Changes to a nanobody modelled against an Aeromonas DUF2158 domain-containing protein

Target, a DUF2158 domain-containing protein from Aeromonas: MGRRLGGRMKVGEAVKLKGGGPSMTILIVDEVSAECLWFTSDYQLQRATFPLAVLDLVKKEIPYTPPKPGLSRTL

Starting nanobody, numbered sequentially along the chain like the target: EVQLVESGGGLVQAGGSLRLSCAASGRTDGIASMGWFRQAPGKERTFVARIYLSNGSTYYADSVKGRFTISRDNAKNTVYLQMNSLKPEDTAIYYCAALVRLPGPRQERYWGQGTQVTVSS

Predicted complex (target, then binder):
């Protein structure tokens, strides 16, 4: 599902580049751009700025729990 | 807590140039970016340019790319907007803005009072 939208990107949200890359955290965001933080695999803190057009929100993975019989938990 | 003071506006002929300045004072250590917006008569305030203080990255509205340049004074919390090849459509009040990091993954935007730029044909 490529378009799960709850709202605009906000400080503290997790994002990634649309073309792929690590999950990053928004530090500062405005109408056109954001500054993001992440750690490399060797624990080096990285910071960079990006146009919003190249970012997607990262959905948190939800641990799979099989539906129980008779429980109506949808969506 | 952050005060922004613009200067450099005025009247200029089409094709001419102006340089705007914005000095930040007060609690400036949290400023993440500074930039410029503009508001033409009867219209909403729109983005013009931004510079991030951490790394100097710049962003521009399509309508000003190639004509306007945002820059900063490394020694002070002052940014400049060099406006070249000015058009009558650039006539507006230009506002300096700062985005400030706040504790608790929050941010706040501060505005200056604005400076008038008028481009005559």
């Amino acid at each position: 599902m490529g378009r799960r939208l709850g709202g605009r990107m906000k400080v503290g949200e997790a994002v990634k580049l649309k073309g792929g890359g690590p999950s990053m955290t928004i530090l500062i965001v405005d109408e056109v751009s954001a500054e993001c933080l992440w750690f490399t695999s060797d624990y080096q803190l990285q910071r960079a700025t990006f146009p919003l057009a190249v970012l997607d929100l990262v959905k948190k993975e939800i641990p799979y729990t099989p539906p129980k019989p008779g429980l109506s938990r949808t969506l | 807590e952050v005060q922004l003071v613009e200067s450099g506006g005025g009247l200029v002929q089409a094709g001419g140039s102006l340089r705007l300045s914005c000095a930040a004072s007060g609690r400036t250590d949290g400023i993440a970016s500074m930039g410029w917006f503009r508001q033409a008569p009867g219209k909403e305030r729109t983005f013009v340019a931004r510079i991030y203080l951490s790394n100097g990255s710049t962003y521009y509205a399509d309508s000003v790319k190639g004509r306007f340049t945002i820059s900063r004074d490394n020694a002070k919390n002052t940014v400049y907007l060099q406006m070249n090849s000015l058009k009558p459509e650039d006539t507006a009040i230009y506002y300096c803005a700062a985005l400030v990091r706040l504790p608790g993954p929050r941010q706040e935007r501060y505005w200056g009072q604005g400076t008038q730029v008028t481009v005559s044909s």

All structures and binding effects described here are computed, and none has been measured.

Variant 1. L99R is predicted to weaken binding relative to the starting design, which serves as the template. Binder L99, in CDR3, lies against target I28. The arginine variant cannot be placed reliably on the target, so its contacts are unknown, but a long, charged side chain is plausibly a poor partner for isoleucine. The template keeps L99.

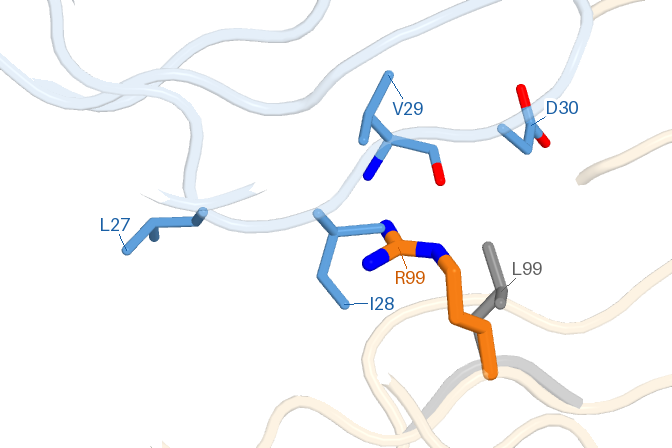
L99R laid onto the template's pose near target L27, I28, V29 and D30, with the old side chain gray, the new one orange and target residues blue. In every panel, a dashed line is a polar contact in that particular model; the description keeps to bonds found in a majority of the models.

Variant 2. With R101K, predicted affinity is lower. R101 in CDR3 rests on target I28, close to the like charge of target R47. Lysine preserves that charge but lacks arginine's flat guanidinium group, which may matter here. The binding mode becomes uncertain, and R101 stays.

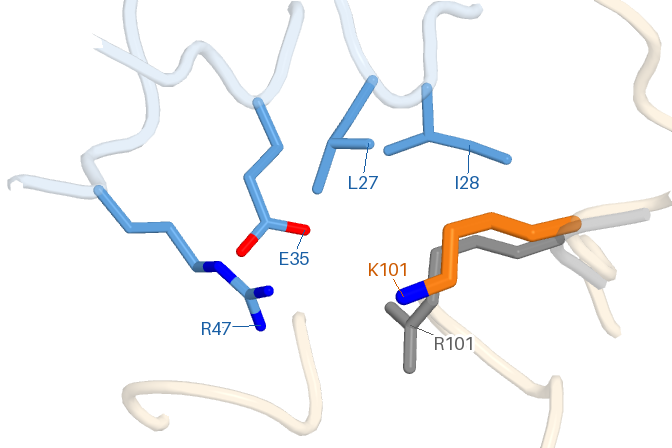
R101K with target L27, I28, E35 and R47.

Variant 3. Y52F/S54G/L99G is predicted to be deleterious. In CDR2, Y52 lies across target S33, E35 and T49 and hydrogen-bonds to S33, while S54 hydrogen-bonds to target E35. The changes strip away both hydroxyls, along with the leucine that covers target I28. No dependable pose emerges, and any of these losses could be responsible.

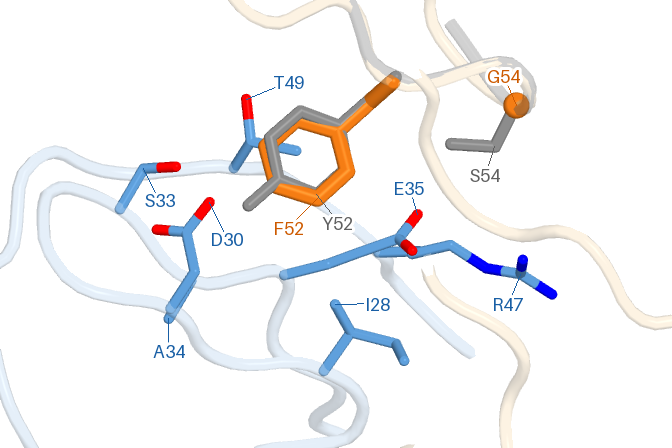
Y52F/S54G laid onto the template's pose near target I28, S33, E35 and T49.

Variant 4. Y59R/P105I/Q107I lowers predicted affinity. Y59 in CDR2 covers target S33, T49, F50 and P51, hydrogen-bonding to T49 and the F50 backbone. In CDR3, P105 touches target V11, and Q107 contacts target V11, I28 and V29, with a hydrogen bond to the V29 backbone. Arginine gives up an aromatic ring and isoleucine has no polar group to replace the glutamine amide, though the uncertain pose leaves the cause open.

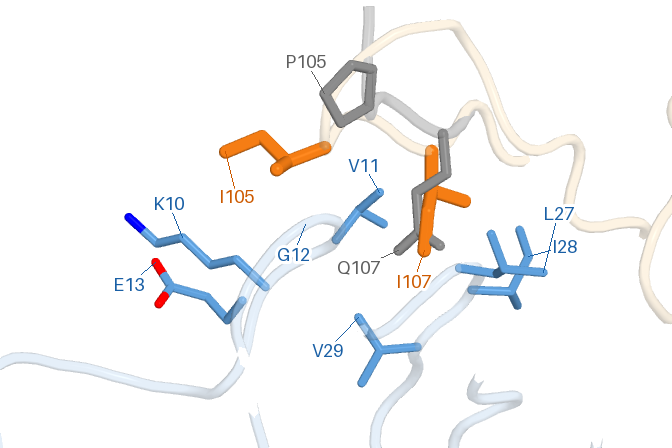
P105I/Q107I laid onto the template's pose near target V11, G12, I28 and V29.

Variant 5. Predicted affinity is also lower for Y52T/L99P/Q107T. The threonines are polar, but probably too short to reach target S33 and V29 as the tyrosine and glutamine do. Proline shrinks the side chain facing target I28 and constrains the CDR3 backbone. The complex is not modelled with confidence, and the template is unchanged.

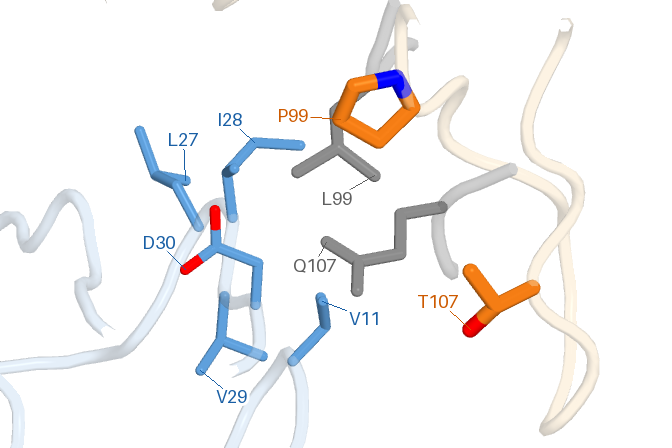
L99P/Q107T laid onto the template's pose near target V11, I28, V29 and D30.

Variant 6. R101L/R109Y is predicted to weaken binding. Leucine would remove the repulsion between binder R101 and target R47, but tyrosine cannot reproduce the salt bridge from R109, in CDR3, to target E31. Losing positive charge beside this acidic loop may be costly, although the pose is unreliable and the two effects cannot be separated.

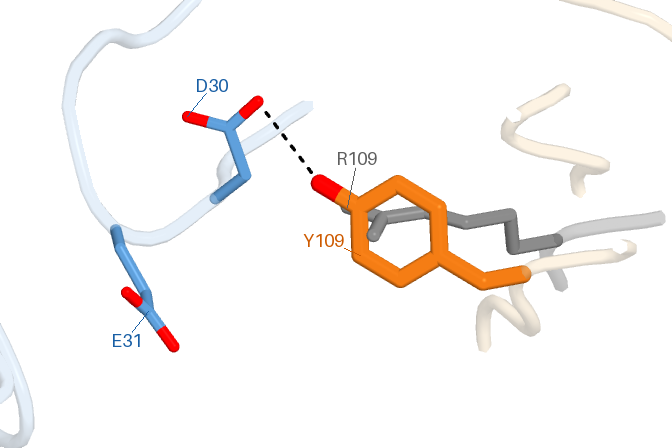
R109Y with target D30 and E31.

Variant 7. The combination R50G/S57T/R106T is predicted to be deleterious. In CDR2, R50 lies against target D30 and forms a salt bridge with it, and S57 hydrogen-bonds to target T49. R106 in CDR3 only grazes target V11. Glycine removes the side chain at 50, while threonine at 57 keeps a hydroxyl and adds a methyl. With no clear binding mode, none of the changes can be singled out.

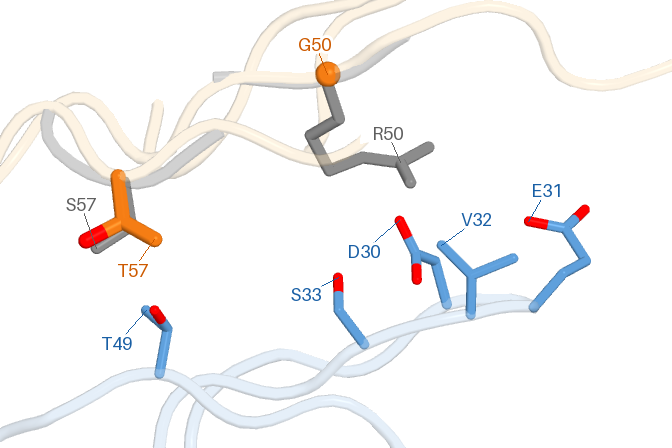
R50G/S57T laid onto the template's pose near target D30, V32, S33 and T49.

Variant 8. Q107Y alone gives lower predicted affinity and no well-defined pose. The slender glutamine lies along target V11, I28 and V29 and reaches the V29 backbone. A rigid ring probably cannot offer the same fit and hydrogen-bond geometry, which would also be consistent with the isoleucine and threonine variants. Q107 is retained.

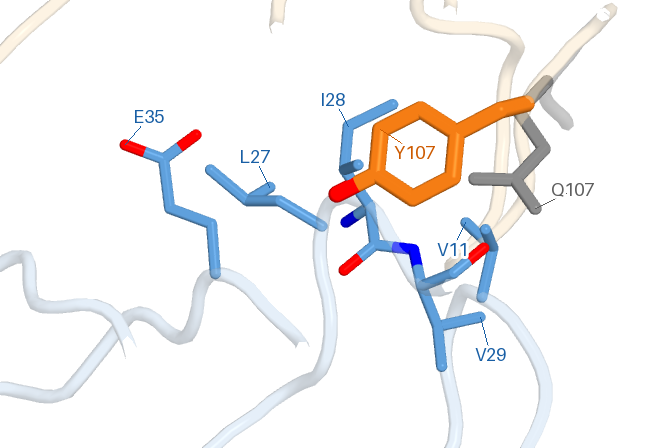
Q107Y laid onto the template's pose near target V11, L27, I28 and V29.

Variant 9. R50E is predicted to weaken binding. It replaces the salt-bridge partner of target D30 with a negative charge, near target E31 as well. Repulsion is a reasonable inference, though the variant's placement is too uncertain to show it. The starting design remains the template.

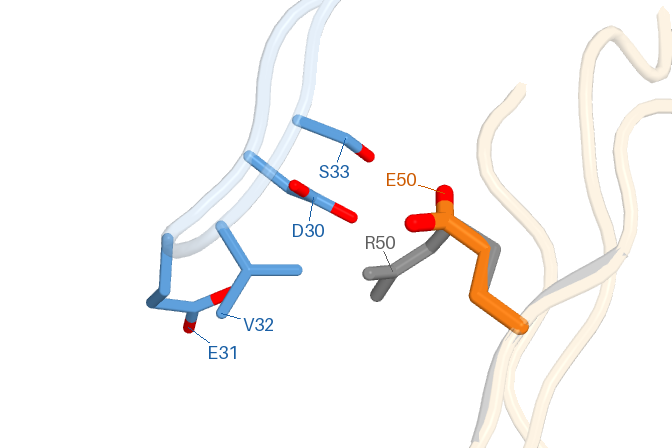
R50E laid onto the template's pose near target D30, E31, V32 and S33.

Variant 10. Y59F/P105F is predicted to strengthen binding. F59 still covers target S33, T49, F50 and P51 but loses the tyrosine's hydrogen bonds, which suggests that the ring matters more than they do. F105 keeps the proline's contact with target V11 and extends to target G12 and T25. That wider packing may explain the gain, but neither change is tested alone. Both enter the template.

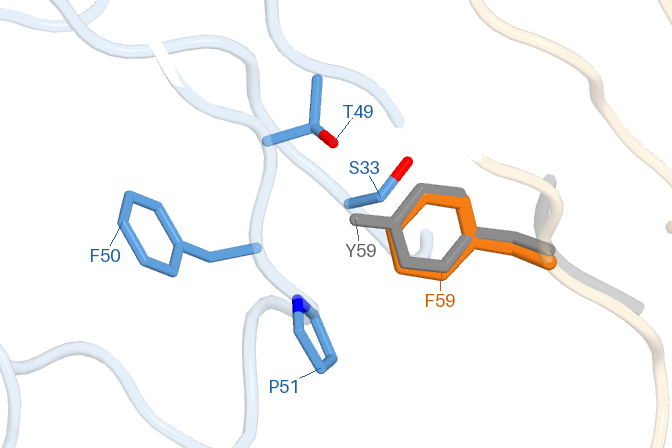
Y59F with target S33, T49, F50 and P51.

Variant 11. For S54T/V100I/R101F, predicted affinity is lower. T54 preserves the hydrogen bond to target E35, and I100 in CDR3 only brushes target I28, as the valine does. In the current template, R101 packs against target L27 and I28 and forms a salt bridge with E35. F101 retains the packing and escapes the like charge of target R47, but gives up the salt bridge. That loss is the likeliest cause, though it is not isolated. The template stays as it is.

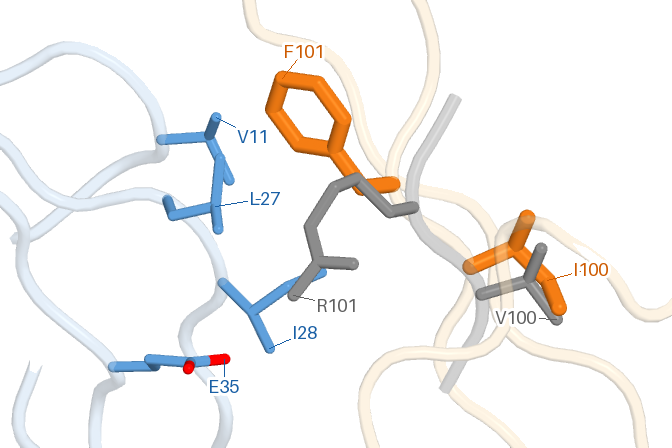
V100I/R101F with target V11, L27, I28 and E35.

Variant 12. R50T is predicted to strengthen binding greatly. The salt bridge to target D30 disappears, and T50 makes only glancing contact with target D30 and S33, so the contacts alone do not explain the gain. Arginine may be crowded here, or costly to bury. A small, neutral side chain could relieve this without the repulsion expected from glutamate, while the glycine variant carries other changes and is no clean comparison. T50 joins the template.

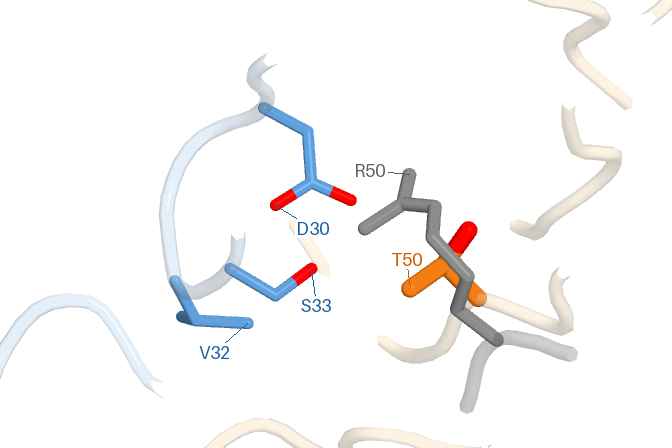
R50T with target D30, V32 and S33.

Variant 13. S57N/V100W/Q107M makes predicted affinity much lower. Asparagine alters the reach of the group bonded to target T49, and tryptophan adds considerable bulk at the edge of target I28. Methionine resembles glutamine in length but is poorly suited to hydrogen-bonding with the target V29 backbone. The pose is no longer trustworthy, and none of these changes is kept.

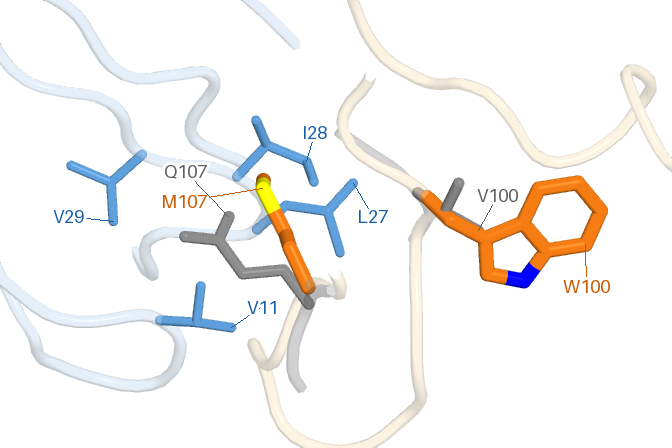
V100W/Q107M laid onto the template's pose near target V11, L27, I28 and V29.

Variant 14. A32I/Y52L/S54R is predicted to be strongly deleterious. A32 in CDR1 sits against target I28, where isoleucine may not have room. Leucine lacks the ring and hydroxyl of Y52, which now contacts target I28 as well as S33, E35 and T49. Arginine could in principle pair with target E35, but is far longer than the serine bonded there. The modelled complex is too uncertain to distinguish these effects.

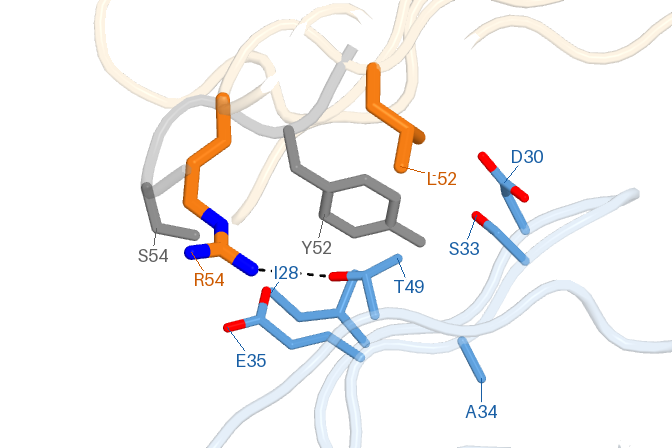
Y52L/S54R with target I28, S33, E35 and T49.

Variant 15. With Y52F/Q107S/R109K, predicted affinity falls sharply. Phenylalanine drops the hydroxyl available to target S33, serine is probably too short to reach the target V29 backbone, and lysine offers target E31 the same charge in a different geometry. Each change looks mild, yet together they leave no convincing pose. The template is again unchanged.

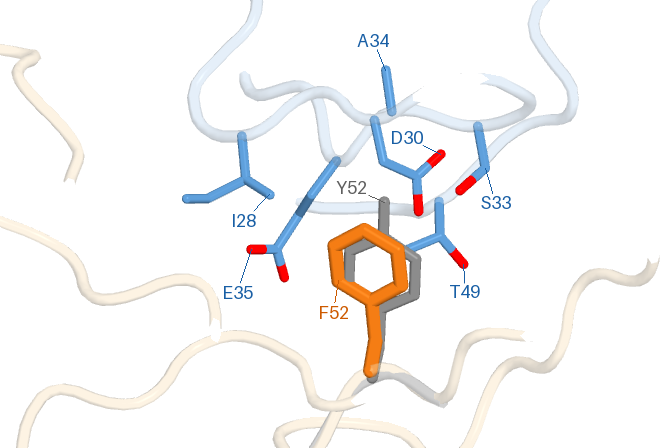
Y52F laid onto the template's pose near target I28, S33, E35 and T49.

Variant 16. D29S/L99M/V100F is predicted to be beneficial. Binder position 29, in CDR1, has no persistent target contact as either residue. L99 in the template touches target I28 and D30, whereas M99 keeps only I28. F100, like the valine, scarcely reaches I28. These contacts do not account for the gain. Removing a negative charge near an acidic site or improving the packing of CDR3 might contribute, but no single change can be credited. All three are carried forward.

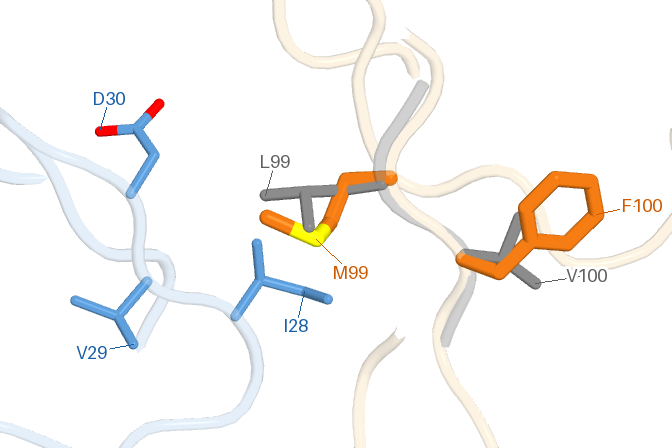
L99M/V100F with target I28, V29 and D30.

Variant 16 is the best design overall, carrying D29S/R50T/Y59F/L99M/V100F/P105F. Its interface is modelled with confidence, and its predicted affinity is much higher than that of the starting design.

Final sequence: EVQLVESGGGLVQAGGSLRLSCAASGRTSGIASMGWFRQAPGKERTFVATIYLSNGSTFYADSVKGRFTISRDNAKNTVYLQMNSLKPEDTAIYYCAAMFRLPGFRQERYWGQGTQVTVSS

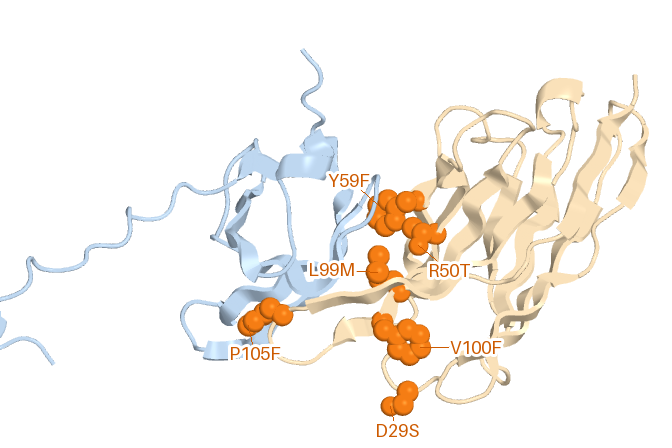
The whole final complex, with the target pale blue, the binder pale orange and the side chains that differ from the start as orange spheres.

The predictions favor nonpolar and aromatic packing on this target, supported by well-placed polar groups. Target I28 is covered by binder A32, Y52 and a flexible hydrophobic residue at 99, either leucine or methionine. Aromatic rings suit both flanks, with F59 over target S33, T49, F50 and P51, and F105 over target V11, G12, T25 and L27. Framework F37 and F47, never varied, cover target E31 and V32.

The favored polar contacts are hydrogen bonds from binder Y52 to target S33, S54 to target E35, N55 and S57 to target T49, and Q107 to the target V29 backbone. Binder R101 and R109 form salt bridges with target E35 and E31, respectively. Of these positions, only 101 and 107 are tested by single changes, so the evidence for the rest is weaker. Not every acidic residue needs a charged partner: opposite target D30, the predictions clearly prefer a small, neutral threonine at binder position 50 to arginine.

The predictions disfavor glutamate at binder position 50, arginine at 99, lysine at 101 and tyrosine at 107. Every variant that replaces Y52, Q107, R101 or R109 has lower predicted affinity, so these residues are best left in place.